Engineer: The target is a DUF1883 domain-containing protein from Enterobacterales, and the binder is an antibody Fv. Numbers run sequentially along each chain shown, and H: and L: mark the binder's heavy and light chains.
Target sequence: MTFIHSRMHLTADSIISVHSTHESNILLLDDENYSAYRCRDQFIYHGGFYRNFPAKISIPYTGNWNIILALPSEHITKIRHSINIIPA
Starting design, VH and VL: VH: EVQLLQSGAELVRPGALVKLSCKASGFTLTDHFMHWVKQRPEQGLEWFGWINTRLRLIIYDPKFQGKASITADTSSNTAYLQLSSLTSEDTAVYYCAGYFSGSPDKVYWGQGTSVTVSS VL: DVLMTQTPLSLPVSLGDQASISCRSSQSLVDTDDDYLNEWYLQKPGQSPKLLIYKDSNRASGVPDRFSGSGSGTDFTLKISRVEAEDLGVYYCFQFLGLQETFGGGTKLEIK

This is the structural model for those sequences.
């Protein structure tokens, strides 16, 4: 799998803690910006490219958030990952 | 006038590296998602990935990650596709396409660049 | 990845016929606001692809109204009401739901 999308309700100042066996782009977008991303519009995102794990991203405000994991590197037959929430 | 002009045909040996260019005129790259597409002889279209320089984001199809490197130079208004470790499977026409951000009907295609890998 | 299965592979027609091309996606391409994340392209021999239909049913600029698109989440259809010689070529459906975007396998529209 080369694309992982998780949508969940998260409270402000919660932290998503992401582990991956490989370097990954990890994007965090609210529903409005996830929709803009899907429509090929300009969008606001949090996160970016991570080489070291766990990757930690703070939730800016309470709401529904979309977490996207994408592969940036050369041929990978299997990726292991986990997404954990650290409460505010 | 809006145009994407791609570099000329390439005849290369197996194992070589080639860098293809796609120069935009009539618009700036920063307002677009710039895509690369492969088409092998008498076969369909295969999407490689896109770059958006404003977002500083590059997305690849994983089948081509490591084979392909997508970059852009905003000062020359040019997108690039670099292909490495070439084999006969890389013989194809390569297209660039520009999708104007927020305008789903504004898509521009380059004329394609033919790459032939032969010994 | 979202798979795009396109049928038929080849569609022989006579000029003036109606033509219908189908595309099926492995998951829904409909957004929460009824935004469809699909396109249709035509590639004429020796040419670059050209956008025909975007977001299910919207014709791109300069595309004749004999072209129409429709869909229902995973099933999409391109119709040509009266085929003209300039319509011949290979038609591709395309999706951009995920980070990885995908073309269908193509349908060659050709004269009987």
């Amino acid at each position: 799998m080369t694309f992982i999308h998780s949508r969940m309700h998260l409270t402000a100042d919660s932290i998503i803690s992401v582990h991956s066996t490989h370097e990954s782009n990890i994007l965090l977008l609210d529903d409005e910006n996830y929709s803009a991303y899907r429509c090929r519009d300009q969008f606001i995102y949090h996160g970016g490219f991570y080489r070291n794990f766990p990757a930690k991203i703070s939730i800016p405000y309470t709401g529904n958030w979309n977490i996207i994991l994408a592969l940036p590197s050369e041929h990978i037959t299997k990726i292991r990952h986990s997404i954990n929430i650290i409460p505010a | 006038e809006v145009q994407l002009l791609q570099s000329g045909a390439e005849l290369v040996r197996p194992g070589a590296l080639v860098k293809l260019s796609c120069k935009a005129s009539g618009f700036t790259l920063t307002d677009h998602f710039m895509h690369w597409v492969k088409q092998r002889p008498e076969q369909g279209l295969e999407w490689f990935g896109w770059i958006n320089t404003r977002l500083r984001l590059i997305i690849y199809d994983p089948k081509f990650q490591g084979k392909a490197s997508i970059t852009a130079d905003t000062s020359s208004n040019t997108a690039y596709l670099q292909l490495s470790s070439l084999t006969s499977e890389d013989t194809a026409v390569y297209y660039c396409a520009g999708y104007f951000s927020g305008s789903p009907d504004k898509v521009y295609w380059g004329q394609g660049t033919s790459v032939t890998v032969s010994s | 990845d979202v798979l795009m299965t396109q049928t038929p592979l080849s569609l022989p027609v006579s000029l003036g016929d109606q033509a219908s091309i189908s595309c099926r996606s492995s998951q829904s391409l409909v957004d929460t606001d009824d935004d469809y994340l699909n396109e249709w392209y035509l590639q004429k021999p020796g040419q670059s692809p050209k956008l025909l239909i975007y977001k299910d049913s919207n014709r791109a600029s300069g595309v004749p109204d004999r072209f129409s698109g429709s869909g229902s989440g995973t099933d999409f259809t391109l119709k040509i009401s009266r085929v003209e010689a300039e319509d011949l070529g290979v038609y591709y459906c395309f999706q951009f739901l995920g980070l990885q975007e995908t073309f269908g396998g193509g349908t060659k529209l050709e004269i009987k």
How does it sit?

Analyst: Every structure and every binding verdict here is computed; nothing has been measured. In the model, the heavy chain covers the target's loop from R40 to Y45. H:F33 and H:Y99 lie against R40, H:R54 and H:S101 meet Q42, and H:L55 rests on F43 while its backbone H-bonds to Y45. H:L57 reaches L27. On the light chain, L:D31 forms a salt bridge with the target's R38, L:E39 and L:E101 do so with R40, and L:L99 lies against Y37, I68 and A70.

Engineer: That is the working design, then. Does H:H35D + H:Y99D + L:L99I cost us anything in binding to the target?

Analyst: Yes, binding is predicted to be lost. The model no longer settles on a position for the binder, so none of the old contacts can be relied on. H:Y99 had lain against the target's R40, and L:L99 against its apolar patch; H:H35 had no steady contact. Aspartate's charge could suit R40, but it is much smaller than tyrosine, which may be part of the trouble. The three replacements aren't separated.

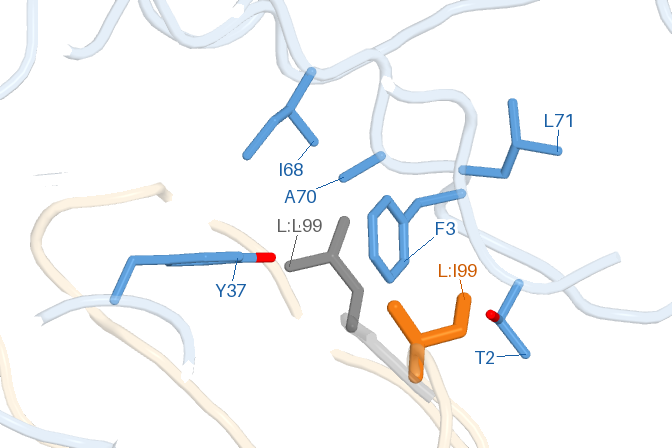
L:L99I in close-up: old side chain gray, new one orange, and target residues including Y37, I68 and A70 blue. In every panel, a dashed line is a polar contact in that particular model; the text goes by what most predictions agree on, which may be fewer bonds.

Engineer: So the starting design stays. I'm planning to introduce H:R56F + H:Y99D + H:G102W. What happens to binding?

Analyst: Binding is predicted to decrease. Again no dependable placement emerges. H:G102, in CDR-H3, had shared a backbone-to-backbone H-bond with the target's R40, H:Y99 had covered the same arginine, and H:R56 had only grazed Y45. Tryptophan puts a large side chain where glycine has none, so crowding is a fair guess, though H:Y99D could be as much to blame.

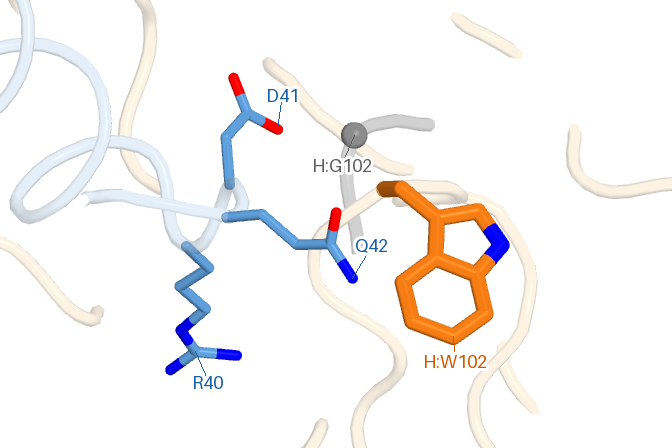
H:G102W in close-up, with the target's R40, D41 and Q42.

Engineer: The working design is unchanged. Is the H:D31K + H:F33L variant worse at binding the target than the working design?

Analyst: Yes, it is predicted to be worse. Both positions are in CDR-H1. H:F33 had rested on the target's R40 and D41, while H:D31 had no steady contact. The mutant has no reliable modelled position. Leucine is still apolar but lacks the aromatic ring, and the contacts don't show which replacement does the harm.

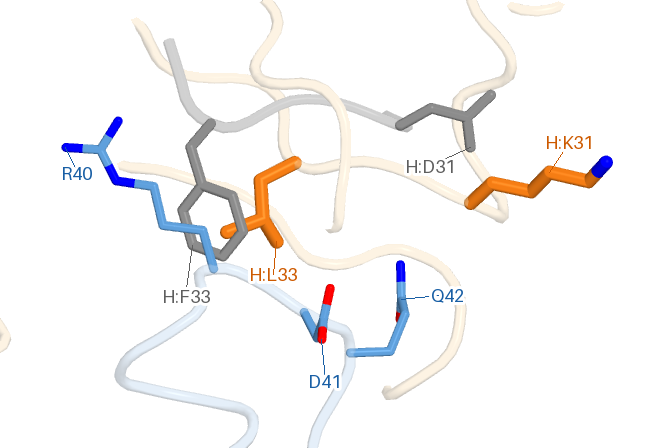
H:F33L and H:D31K in close-up, with the target's R40, D41 and Q42.

Engineer: Still the starting design. Does H:F33Y + H:G102R + L:F94I strengthen how the binder holds onto the target?

Analyst: No, binding is predicted to get weaker. H:F33Y keeps an aromatic ring and adds a hydroxyl, and L:F94 had made only slight contact with the target's R40. H:G102R brings a positive charge to a spot that had H-bonded with R40, itself positive. Repulsion between them is a plausible contributor, but the model gives no trustworthy position in which to check it.

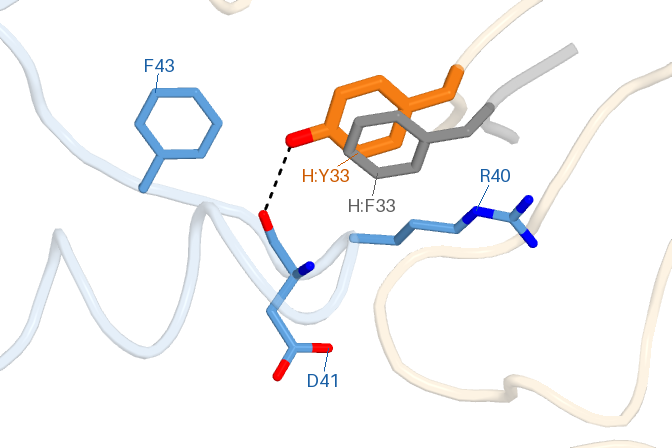
H:F33Y in close-up, with the target's R40, D41 and F43.

Engineer: No change to carry forward, then. Claim: the H:F33P + L:F96E + L:L97V variant is a better binder than the working design. Agree or disagree?

Analyst: Disagree; it is predicted to bind worse. H:F33 and L:F96 had both lain against the target's R40, and L:L97 had lightly touched R38. Glutamate at L:96 could in principle attract R40, yet the mutant finds no stable position in the model. Proline restricts the backbone of CDR-H1, which may hurt, but the three changes can't be told apart.

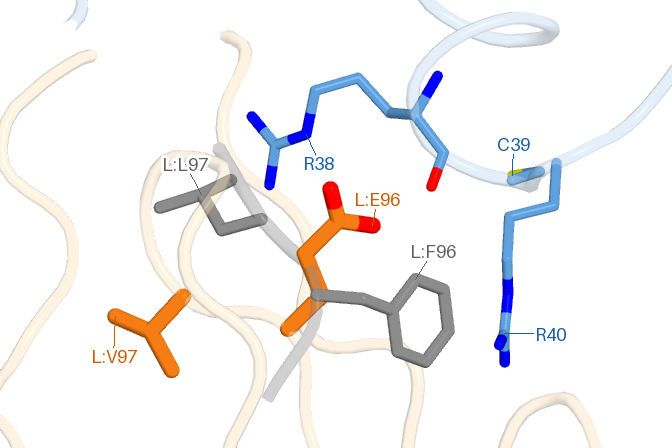
L:F96E and L:L97V in close-up, with the target's R38, C39 and R40.

Engineer: The starting design holds its place. Does H:N52W + H:L57K + L:K55R cost us anything in binding?

Analyst: Yes, a predicted loss. In CDR-H2, H:L57 had sat on the target's L27, and H:N52 had just reached Q42. L:K55R, in CDR-L2, keeps its positive charge near C39. With the mutant, the model can't place the binder dependably. A charged lysine is a poor partner for apolar L27, which probably counts against it, though the bulky tryptophan arrives at the same time.

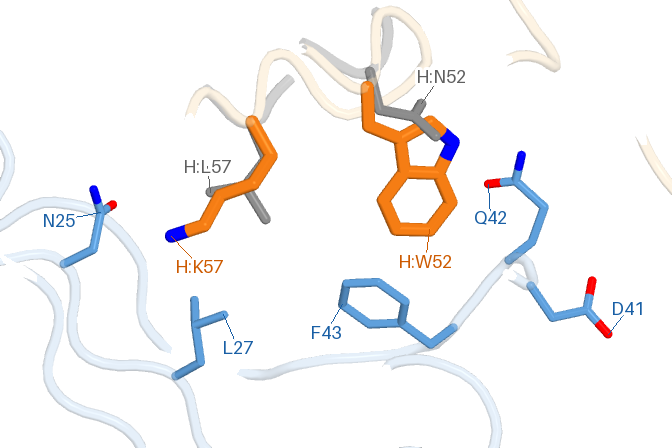
H:L57K and H:N52W laid onto the earlier design's pose, with target residues including L27, Q42 and F43.

Engineer: Same working design. I'm planning to introduce H:G102S + L:L37I. What happens to binding?

Analyst: Binding is predicted to decrease. Both replacements are mild: serine is small, and isoleucine is as apolar as leucine. Before, H:G102 had its backbone H-bond with the target's R40 and L:L37 lay against R38. The modelled position becomes unreliable, and the contacts alone don't explain why such gentle changes should do that.

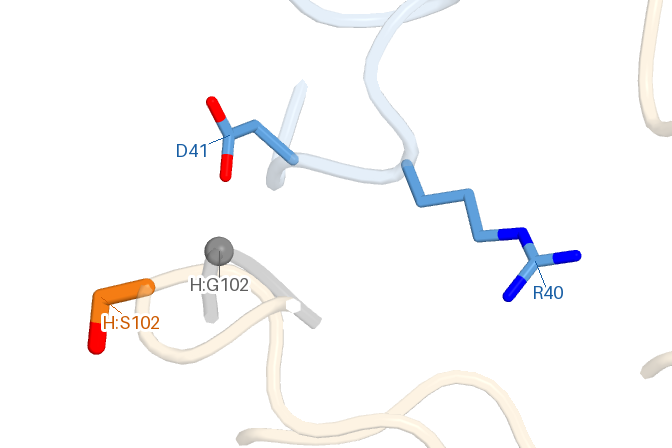
H:G102S in close-up, with the target's R40 and D41.

Engineer: Then I still build on the starting design. Is the H:F33L + H:L55S variant worse at binding the target than the working design?

Analyst: No, it is predicted to be far better, and it becomes the working design. H:L33 stays on the target's R40 but leaves D41. H:S55 swaps leucine's contact with F43, and its backbone H-bond to Y45, for contact with the side of Y45. Around them the heavy chain resettles on Q42: the backbones of H:T30 and H:H32 H-bond to it, as does H:N52, while H:S101 lets go of Q42 and H:G102 of R40. A small, polar serine may suit this polar loop better than leucine. H:F33L was also in a weaker mutant, so it isn't enough alone, but the pair isn't separated.

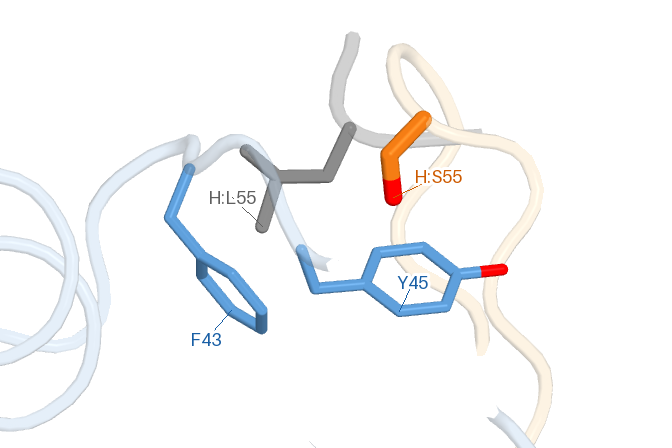
H:L55S in close-up, the old binder laid onto the new pose, with the target's F43 and Y45.

Engineer: So H:L33 and H:S55 are now in place. Does H:R54K + L:L99G strengthen how the binder holds onto the target?

Analyst: No, binding is predicted to get much weaker. H:R54 had lain on the target's Q42, and L:L99 had filled the patch formed by L27, Y37, I68 and A70. The model loses its grip on where the binder sits. Lysine at least keeps arginine's charge, whereas glycine has no side chain to cover an apolar patch, so L:L99G is the likelier culprit, though not a proven one.

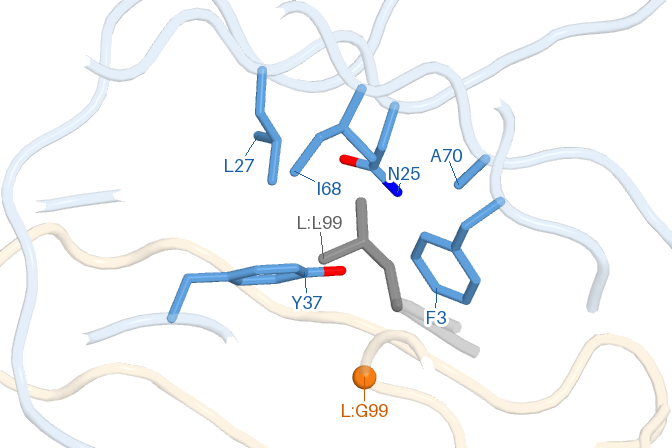
L:L99G in close-up, with target residues including L27, Y37, I68 and A70.

Engineer: The working design keeps H:L33 and H:S55. Claim: the H:D31K + H:K106L + L:L97Y variant is a better binder than the working design. Agree or disagree?

Analyst: Agree, it is predicted to bind better, and all three replacements are carried forward. L:L97 had touched the target's F3, with backbone H-bonds to Y37 and R38. L:Y97 keeps F3, adds side-chain contact with R38, and retains only the R38 H-bond. Its larger aromatic side chain probably helps it cover both residues. H:K31 grazes Q42 just as H:D31 did, and H:106 has no steady contact before or after, so their share is unclear.

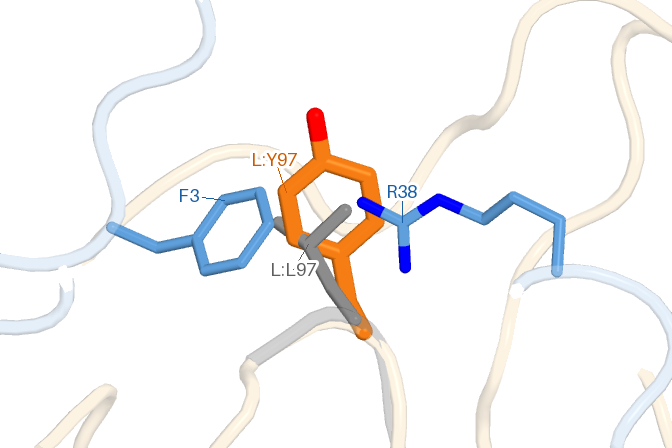
L:L97Y in close-up, with the target's F3 and R38.

Engineer: The working design now has H:K31, H:L33, H:S55, H:L106 and L:Y97. Does L:L37Y + L:F96S cost us anything in binding?

Analyst: No cost; binding is predicted to hold at about the same level, so the working design stays as it is. L:Y37 still lies against the target's R38, as leucine did. L:S96 only grazes R38 and R40, where phenylalanine had covered R40. Serine is simply too small to cover as much, yet the prediction barely registers the loss.

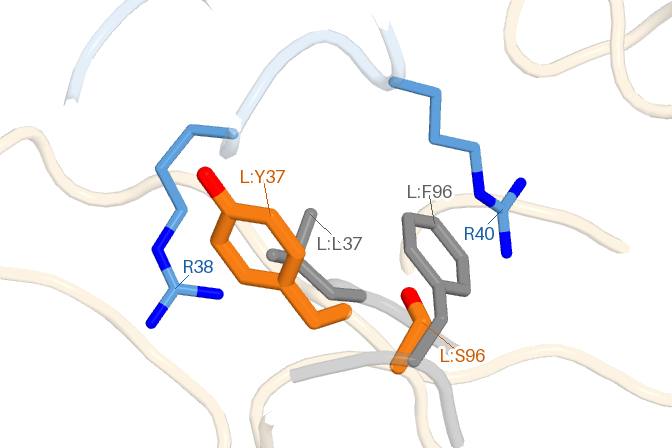
L:F96S and L:L37Y in close-up, with the target's R38 and R40.

Engineer: Neither is carried forward. I'm planning to introduce H:S55Y + L:F94I. What happens to binding?

Analyst: Binding is predicted to decrease sharply. In the working design, H:S55's side chain H-bonds to the backbone of the target's F43 and touches Y45. H:Y55 spreads over F43, I44 and Y45 but loses that H-bond, and nearby H:N52, H:L57 and H:I59 lose contacts with Q42, L27 and N25. Tyrosine's bulk may be what displaces them. L:I94 touches R40 as lightly as phenylalanine did.

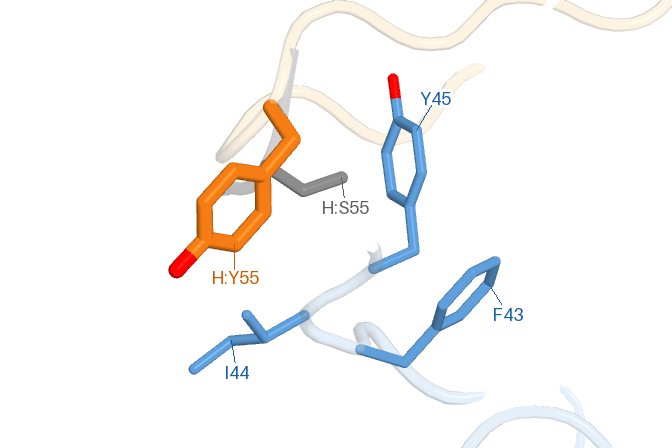
H:S55Y in close-up, with the target's F43, I44 and Y45.

Engineer: H:S55 stays. Is the H:S103H + L:V30L + L:L37Y variant worse at binding than the working design?

Analyst: Yes, it is predicted to be worse. L:Y37 again keeps its hold on the target's R38, and neither H:103 nor L:30 has a steady contact before or after. What disappears lies elsewhere: H:I59 from N25, H:Q65 from F49, and the backbone H-bond of L:V2 to T2. The contacts don't say which replacement causes this.

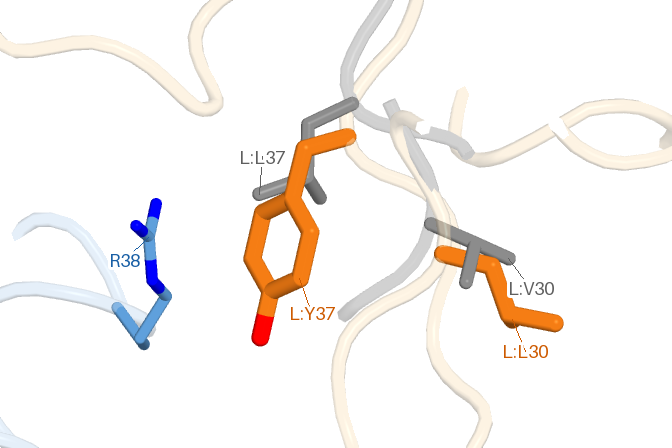
L:L37Y and L:V30L in close-up, with the target's R38.

Engineer: Working design unchanged. Does H:S55G + H:Y99L + H:S101T strengthen how the binder holds onto the target?

Analyst: No, binding is predicted to get weaker. CDR-H3 actually looks busy: H:L99 stays on the target's R40 and adds a backbone H-bond to it, while H:T101 exchanges an H-bond with D41 for ones with R40 and the backbone of C39. But H:G55 barely meets Y45, and glycine has no side chain to replace serine's H-bond to F43. That may matter, as may contacts lost at N25, F49 and P72.

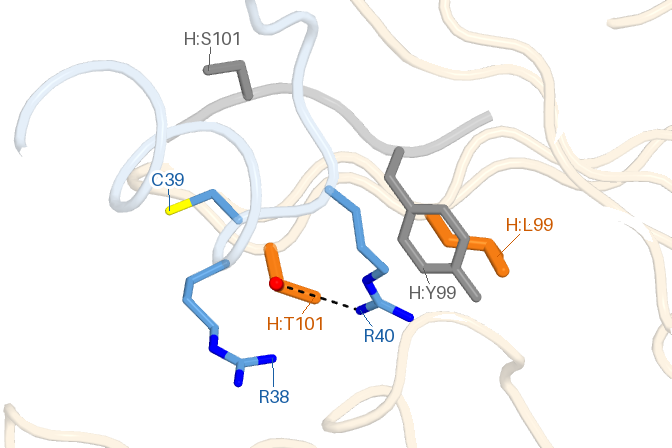
H:S101T and H:Y99L in close-up, the old binder laid onto the new pose, with the target's R38, C39 and R40.

Engineer: H:S55, H:Y99 and H:S101 all remain. Claim: the H:S55R + L:L37V variant is a better binder than the working design. Agree or disagree?

Analyst: Disagree; it is predicted to bind far worse. H:R55 touches the target's I44 and Y45 and its side chain H-bonds to Y45's backbone, but serine's H-bond to F43 is gone. L:V37, shorter than leucine, only skims R38. Arginine's size and charge may suit this tight spot badly, though L:L37V could share the blame.

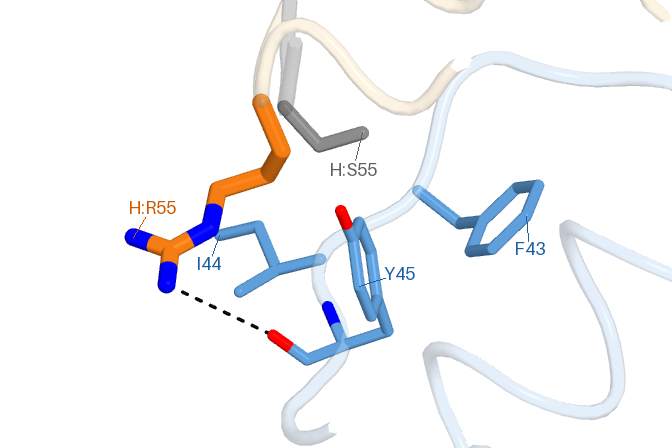
H:S55R in close-up, with the target's F43, I44 and Y45.

Engineer: Which design comes out on top?

Analyst: The one carrying H:D31K, H:F33L, H:L55S, H:K106L and L:L97Y. It is predicted to bind far better than the starting design, and its modelled interface earns moderate confidence.
Final design, VH and VL: VH: EVQLLQSGAELVRPGALVKLSCKASGFTLTKHLMHWVKQRPEQGLEWFGWINTRSRLIIYDPKFQGKASITADTSSNTAYLQLSSLTSEDTAVYYCAGYFSGSPDLVYWGQGTSVTVSS VL: DVLMTQTPLSLPVSLGDQASISCRSSQSLVDTDDDYLNEWYLQKPGQSPKLLIYKDSNRASGVPDRFSGSGSGTDFTLKISRVEAEDLGVYYCFQFYGLQETFGGGTKLEIK

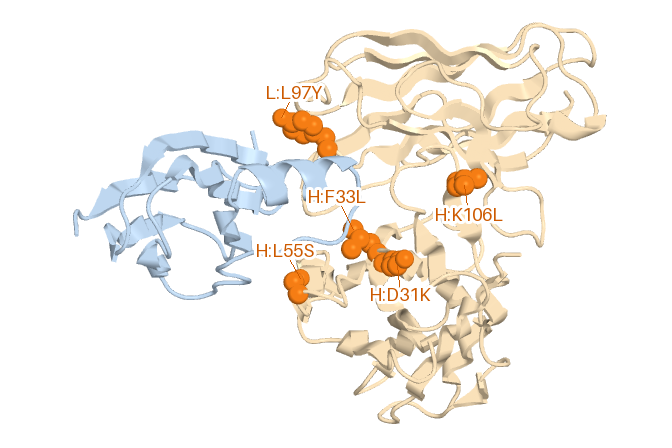
The whole final complex, target pale blue and binder pale orange, with the side chains that differ from the start as orange spheres.

Engineer: What does this target want from a binder?

Analyst: The predictions favor a small, polar side chain at H:55, facing F43 and Y45. Serine does best there; leucine, tyrosine, arginine and glycine all appear in weaker designs, always alongside other differences. Next to it, the target's Q42 wants polar partners, as H:T30, H:H32, H:N52 and H:T53 provide.

The patch around L27, Y37 and A70 wants apolar side chains. Keep leucine at L:99, since isoleucine and glycine both came with losses, and at H:57, where lysine did. At L:97, tyrosine is favored for covering F3 and R38.

Around R38 and R40, keep L:E39 for its salt bridge, and H:Y99, since aspartate and leucine there came only in weaker mutants. L:37 accepts leucine or perhaps tyrosine, and L:F96 seems to tolerate serine. At H:33, leucine works in the best design but failed in an earlier setting, so judge it by its company. Replacing H:G102 never helped, though it was tried only in the starting design. Avoid bulk or charge at H:55 and gaps at L:99, and treat H:K31 and H:L106 as passengers whose value is unproven.